# Reading a nanobody interface on an I78 family peptidase inhibitor

The target is a peptidase inhibitor I78 family protein from Streptomycetaceae, possibly a single domain of it. The site combines strands and loops, and the binder is a nanobody of 124 residues.

Target sequence: MAPTPHDQDPGGQDGRRPPFPAPNPHDDLGAYPGLPQAQAEQRAYDRGWQTVRSLPPDAVVTMEYMAGRLNFTVADGRVQRCWMG

Starting nanobody: QVKLEESGGGSVQTGGSLRLTCAASGRTSGLSDMGWFRQAPGKEREFVSGIDLKFGVKGYADSVKGRFTISRDNAKNTVDLQMNSLKPEDTAIYYCAAKSDPDFTPDPSEYDYWGQGTQVTVSS

A model of the two together, with the target as the first chain:
Amino acid sequence: MAPTPHDQDPGGQDGRRPPFPAPNPHDDLGAYPGLPQAQAEQRAYDRGWQTVRSLPPDAVVTMEYMAGRLNFTVADGRVQRCWMG
Amino acid sequence: QVKLEESGGGSVQTGGSLRLTCAASGRTSGLSDMGWFRQAPGKEREFVSGIDLKFGVKGYADSVKGRFTISRDNAKNTVDLQMNSLKPEDTAIYYCAAKSDPDFTPDPSEYDYWGQGTQVTVSS
């Protein structure tokens, strides 16, 4: 993930507030298990998550924390687990 | 009510390999994840690798990806860490850890059960 240089926002010095990692939105992560994948992804974006990572069984990931990311494990078309980072 | 016991530590030269095993016993049916952390002298304990016991999702710290492989055997209640291409920077006490949920997380404060640790020493 690379920020776009010089994104337009109101600001003072240099005209741009620097990009910050997106904060995690306030959300009930317990609402996601059981949802169909598409519904879960839509809810996540509606709640303000910047990135959604949906993983099949046996997926391999790096575990760096990413603010604003919501993760799902998905099996049989439905969310099985949900966590941020 | 869950006991974790590590084995397989030892000393190797740079470029060598070791395989660690963590055996879980007790009330293991509630565990969601097992994993490995390590701690070098004077440093904080850090996440190495973890595995979702039900769905098999595997996580790795960036510093070990491509060199370490985590695997599970749910019939034996074991999790192994195959460590290849070892470097002196991998020298540490390695701890097995387990948790019952819901986050698949590298944060050690979220892990409920810990083994005693096993020393891995990698010489140049």

Numbering runs sequentially along each chain and follows no antibody scheme. The target's strands present T73, Q80, R81 and W83, while a loop supplies the stretch from P56 to M63. All structures and changes in binding described here are computed predictions, and none has been checked by measurement.

## The binding loops at target W83 and R81

Binder F104, in CDR3, rests against target M63 and W83 and makes a backbone hydrogen bond with W83. Is F104→S an upgrade over the running best, for now the starting design? No, it is a predicted downgrade.

Serine only grazes W83. Although binder K65 and P102 pick up contacts elsewhere, a small polar side chain probably cannot make up for the nonpolar surface that the ring covers.

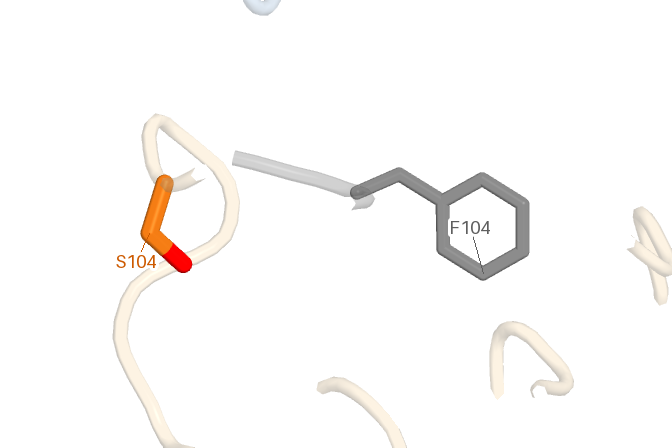
F104→S is shown with the old binder laid onto the new pose, the old side chain gray and the new one orange; target residues, blue in other close-ups, are too distant to be drawn. Only one of the repeated predictions is pictured each time, with dashes for its possible hydrogen bonds; some don't hold up in repeat predictions, and the text doesn't count them.

Binder S32 in CDR1 brushes target R81, and binder D52 in CDR2 forms a salt bridge with it. Does S32→G/D52→N make the nanobody stickier? No, it is predicted to be far less sticky.

The variant cannot be placed reliably on the target. Asparagine removes a charge that complements arginine, and glycine may loosen CDR1, but either replacement could be responsible.

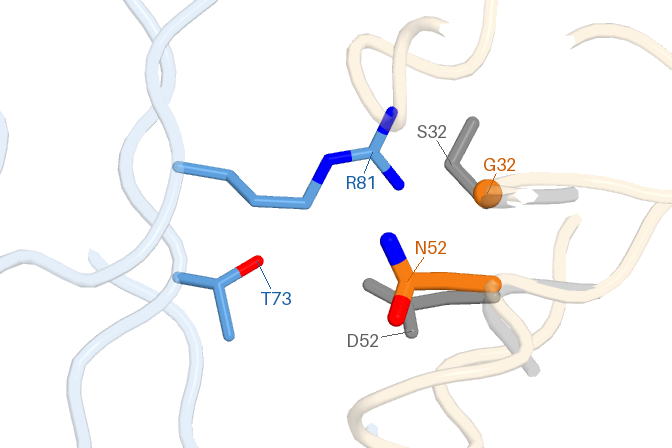
S32→G/D52→N is laid onto the earlier design's pose beside target T73 and R81.

Binder F55 lies against target T73 and Q80, its backbone bonded to that of target D58, while binder F104 covers target M63 and W83. Does F55→M/F104→Y give a better, worse or equivalent binder? The prediction is a worse one.

Both positions keep their contacts. Methionine also reaches target P57, V74 and A75, and tyrosine reaches target R81. These contacts do not explain the decline, and they show that touching more of a target need not help.

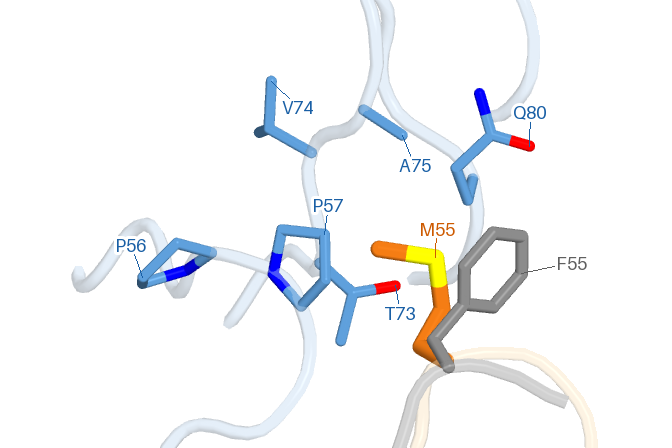
F55→M is shown among target P56, P57, T73, V74, A75 and Q80.

## CDR2 along the target loop, and CDR1 at the arginine

Binder K58 pairs its backbone with target A59 and V61 and leans on V60. Is K58→F an upgrade? No, it is computed to be a large downgrade.

No dependable bound arrangement emerges. Phenylalanine could in principle make the same backbone bonds, so the side chain seems to matter. Perhaps a rigid ring fits poorly where flexible, positively charged lysine lies near target D58.

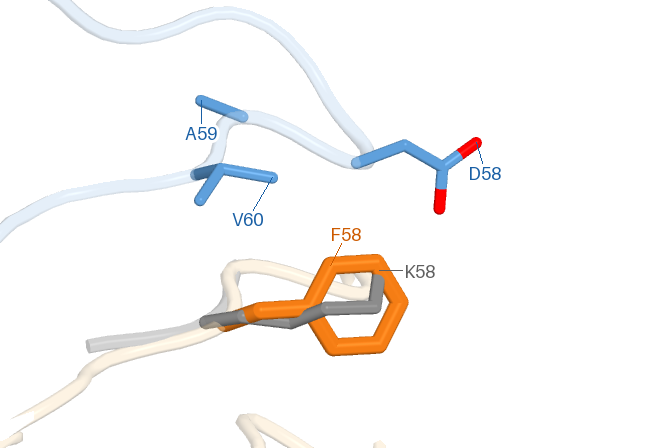
K58→F is shown with target D58, A59 and V60.

Binder D33, like D52, forms a salt bridge with target R81. Does D33→T make the binder stickier? No, the expectation is a far less sticky one.

The model settles on no trustworthy pose. Since this replacement comes alone, it points directly at position 33, where the likely cost is the loss of a negative charge facing the arginine.

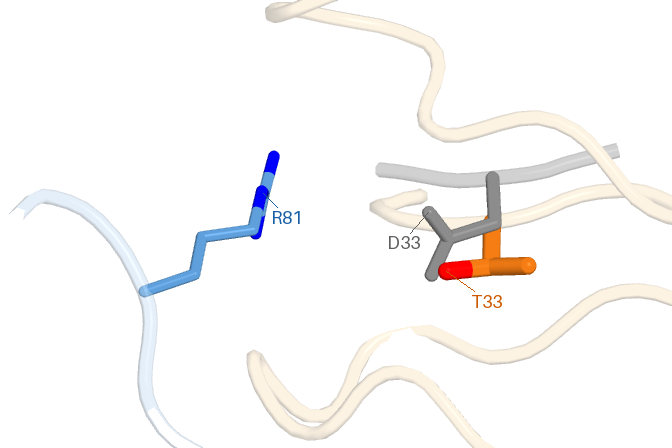
D33→T is shown beside target R81.

Binder V57 makes only glancing contact with target L55, P56, D58, A59 and T73. Is V57→T better, worse or equivalent? Predicted binding is worse, so the starting design remains the running best.

Threonine skims target D58, A59, V61 and T73. It resembles valine in shape but trades a methyl for a hydroxyl, which suggests that even this lightly engaged spot prefers a nonpolar group.

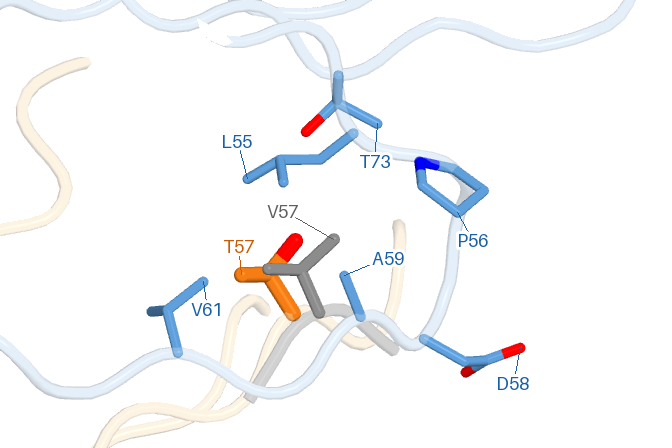
V57→T is shown among target L55, P56, D58, A59, V61 and T73.

## CDR3 along the target strand, and the CDR2 turn

Binder P102 and D103 each make a backbone hydrogen bond with target R81, and D103 also sits against target W83. Is P102→A/D103→Q an upgrade? Yes, it is a predicted upgrade, and both replacements enter the running best.

A102 keeps the bond to R81, and binder D101 gains one. Q103 lies against target W83 and M84 and hydrogen bonds to the M84 backbone. The longer, neutral glutamine may reach that strand more easily, while alanine may let the loop adjust. Neither replacement can take the credit alone.

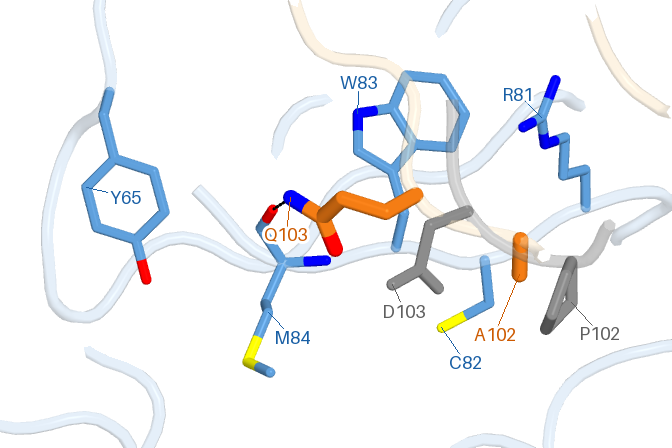
P102→A/D103→Q is shown with target Y65, R81, C82, W83 and M84.

Binder S100, also in CDR3, has no lasting contact with the target. Does S100→V make the nanobody stickier? No, it is modelled as far less sticky.

Valine makes no steady contact either. Binder Y60 and K65 gain hydrogen bonds, but Q103 loses its bond to target M84. The effect is probably indirect, with a branched side chain changing the shape of CDR3.

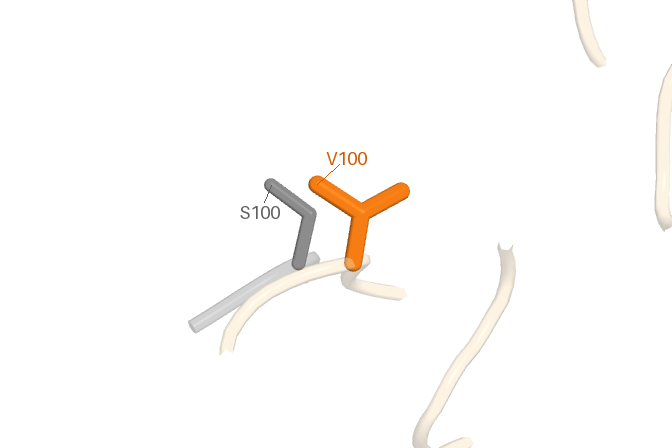
S100→V is shown with no target residue near enough to draw.

Binder G56, in CDR2, just grazes target D58 and A59. Does G56→D give a better, worse or equivalent binder? The computed answer is a far worse one.

The new aspartate presses against target D58, putting negative charges side by side. Repulsion is a plausible cause, apparently outweighing new contacts from binder F55, V57 and Y60. The bond from binder Q103 to target M84 also disappears.

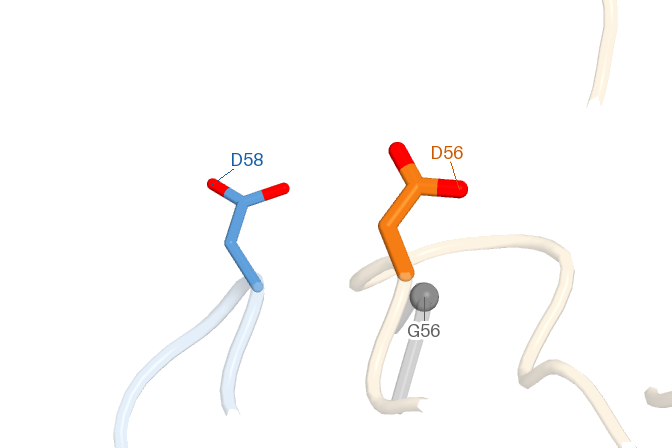
G56→D is shown next to target D58.

Binder Q103 touches target W83 and M84 and bonds to the M84 backbone. Is Q103→E an upgrade over the running best? No, a downgrade is predicted.

Glutamate stays against W83 but loses M84. It is about the size of glutamine, yet its charged side chain cannot donate a hydrogen bond. This supports a role for the amide, though it leaves open how much A102 contributes to the earlier gain.

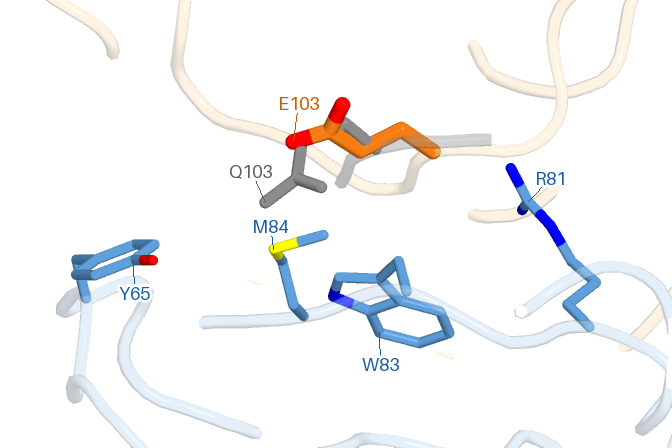
Q103→E is shown with target Y65, R81, W83 and M84.

## The backbone pairing and the surroundings of target R81

In the running best, binder K58 still pairs with the backbone of target A59 and V61. Does K58→W make the binder stickier? No, it is expected to be far less sticky.

As with phenylalanine, no convincing complex is found. Aromatic bulk, loss of the positive charge or both could account for the two results.

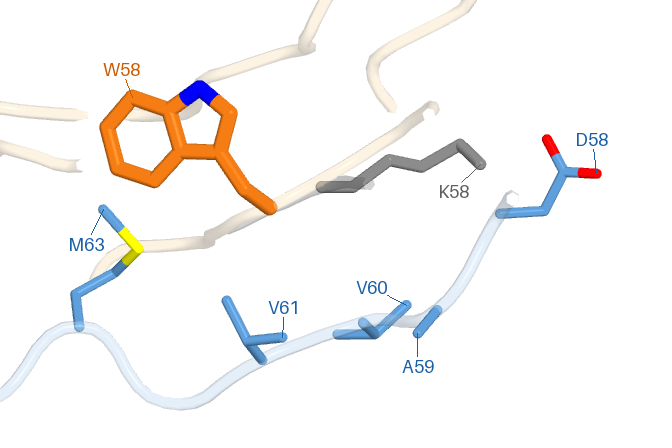
K58→W is laid onto the earlier design's pose near target D58, A59, V60, V61 and M63.

Binder S32 scarcely reaches target R81. Is S32→Y better, worse or equivalent? It is a better binder by prediction, and Y32 joins A102 and Q103 in the running best.

Tyrosine settles against R81, probably because a broad aromatic face suits arginine's flat, positively charged end. Binder F104 now meets R81 too, F55 reaches target A75, and K58 bonds to the backbone of target D58, while binder D101 gives up its bond to R81. Some of the benefit may come from these wider adjustments.

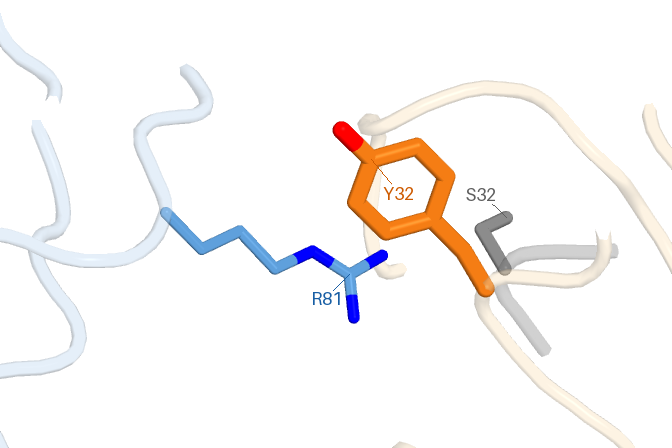
S32→Y is shown beside target R81.

Binder D52 holds target R81 through a salt bridge, and binder A102 does so through a backbone hydrogen bond. Is D52→P/A102→S an upgrade? No, it is a large predicted downgrade.

The pose is too uncertain for contacts to be read. Proline removes the charge and constrains the backbone, and both variants lacking D52 fare badly. That casts suspicion on losing the aspartate, but each carries a second replacement.

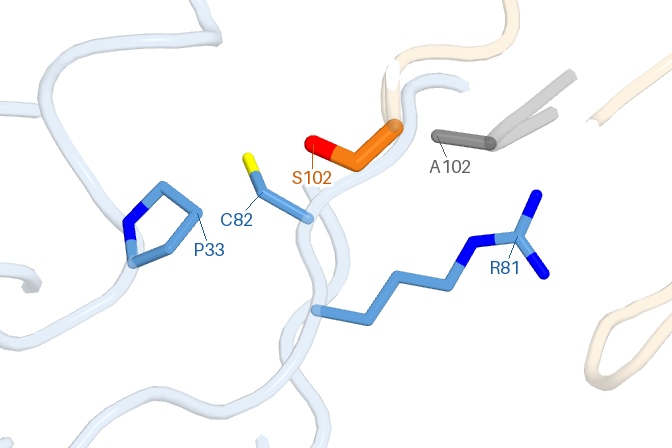
A102→S is shown with target P33, R81 and C82.

Binder D33 pairs its charge with target R81, and binder V57 now rests on target V61. Does D33→Y/V57→N make the nanobody stickier? No, it is computed to be far less sticky.

No reliable placement results. The variant removes a salt bridge and makes position 57 polar, echoing two changes that were unfavorable separately, so both may contribute.

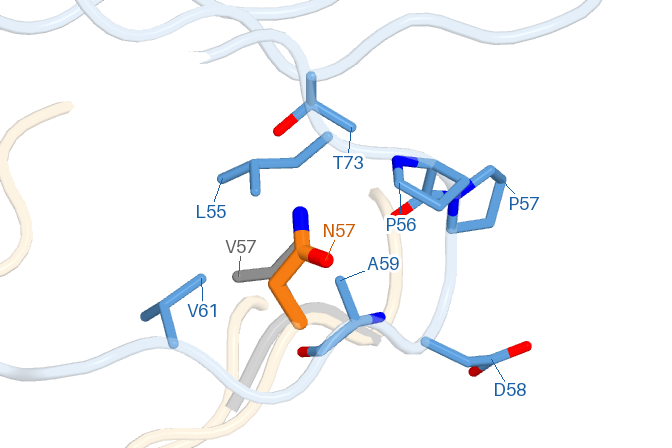
V57→N is laid onto the earlier design's pose among target L55, P56, P57, D58, A59, V61 and T73.

## Side chains around target Q80 and D58

Binder Y32 lies against target R81. Binder F55 covers target T73, A75 and Q80 and shares a backbone bond with target D58. Is Y32→F/F55→Q better, worse or equivalent? Predicted binding is about equivalent, and the running best stays unchanged.

F32 still meets R81. Q55 keeps the backbone bond and the contacts with T73 and Q80, and binder K58 gains a salt bridge to target D58. The tyrosine hydroxyl and the ring at 55 may both be dispensable, although opposing effects could be cancelling.

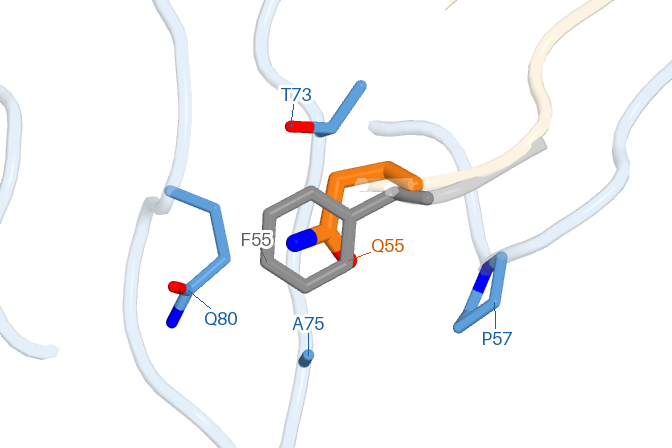
F55→Q is shown with target P57, T73, A75 and Q80.

Next to binder F55 and its patch of target T73, A75 and Q80, binder G56 lightly touches target D58 and A59. Is F55→M/G56→K an upgrade? No, it is a predicted sideways move, and neither replacement is kept.

Methionine retains the patch and adds target P57, while K56 lies against target D58. Binder K58 gains a salt bridge to D58 but loses its bond to that residue's backbone and its contact with target V60. Lysine seems easier to accommodate at 56 than aspartate, as the nearby negative charge would suggest, though it is not tested alone.

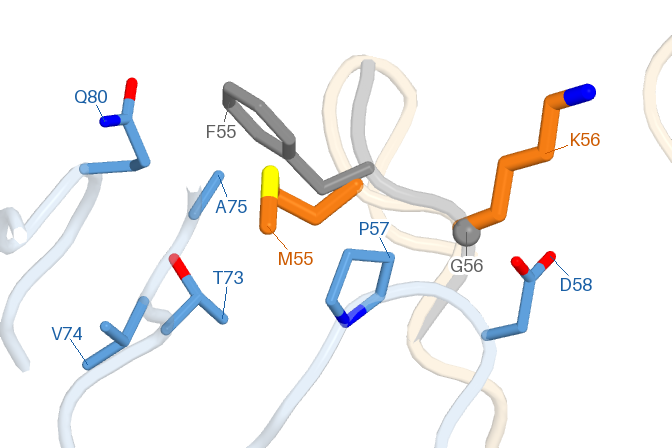
F55→M/G56→K is shown among target P57, D58, T73, V74, A75 and Q80.

With Y32 in place, binder K58 bonds to the backbone of target D58, A59 and V61 and leans on V60. Does K58→F make this version stickier? No, it is again predicted to be far less sticky.

Once more the bound arrangement is unresolved. Aromatic replacements fare badly in three different backgrounds, which suggests a constraint local to this position.

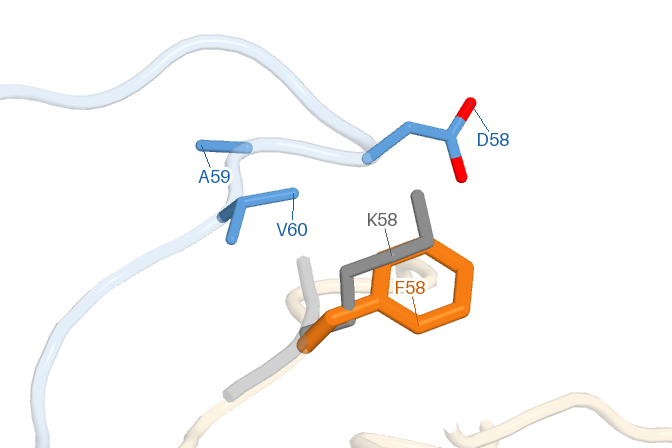
K58→F is shown alongside target D58, A59 and V60.

## CDR1 and CDR3 at target R81 and M63

Binder D33 makes its salt bridge with target R81, and binder P106 sits against target M63. Does D33→T/P106→G give a better, worse or equivalent binder? The prediction is a far worse one.

Threonine offers R81 a hydrogen bond in place of the salt bridge, and glycine hardly reaches M63. Given the earlier result for D33→T alone, a neutral hydrogen bond is probably a poor substitute. Losing proline's packing and rigidity may add to the cost.

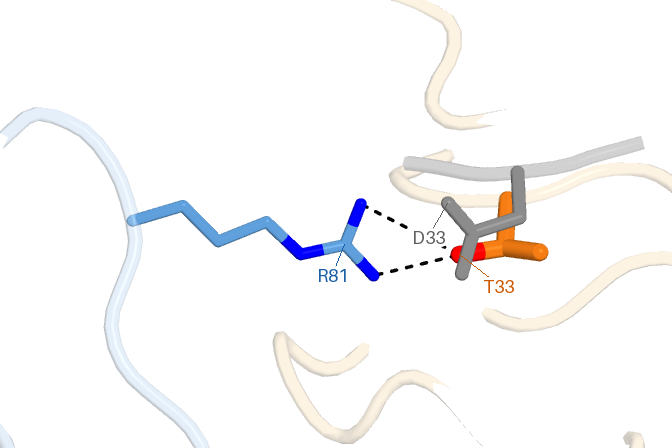
D33→T is shown with target R81.

## The whole interface

The overall best design carries S32→Y/P102→A/D103→Q. It is predicted to bind far better than the starting nanobody, and its interface is modelled with confidence.

Final nanobody: QVKLEESGGGSVQTGGSLRLTCAASGRTSGLYDMGWFRQAPGKEREFVSGIDLKFGVKGYADSVKGRFTISRDNAKNTVDLQMNSLKPEDTAIYYCAAKSDAQFTPDPSEYDYWGQGTQVTVSS

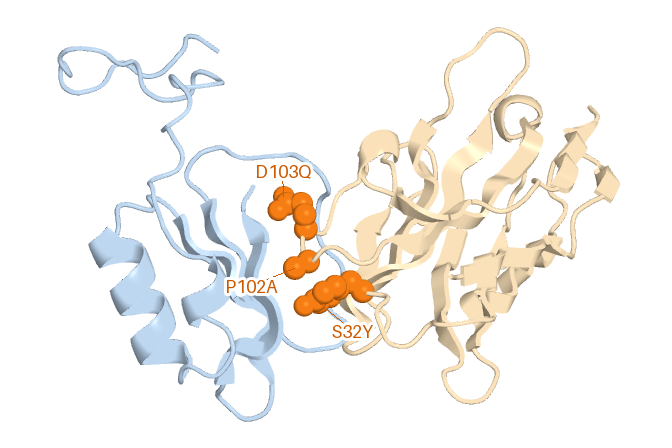
The final complex is shown with the target pale blue, the binder pale orange and the side chains that differ from the start as orange spheres.

What, then, does this target want from a binder? Around target R81, the predictions favor negative charges at binder positions 33 and 52 and an aromatic ring at 32. The evidence for D33 is more direct than that for D52.

Along target W83 and M84, they favor glutamine at binder 103, accompanied by alanine at 102, and phenylalanine at 104 spanning target M63 and W83. Binder F47 and P106 add nonpolar cover for M63, though neither is tested alone.

Along the target loop, they favor CDR2 backbone pairing, with lysine at binder 58 and valine at 57, while position 55 appears more tolerant. In the final model, binder R72 in the framework also forms a salt bridge with target D58.

The predictions disfavor binders with aromatics at 58, negative charge at 56 or 103, polar groups at 57, serine at 104, or valine at 100, a position that matters even without steady contact with the target.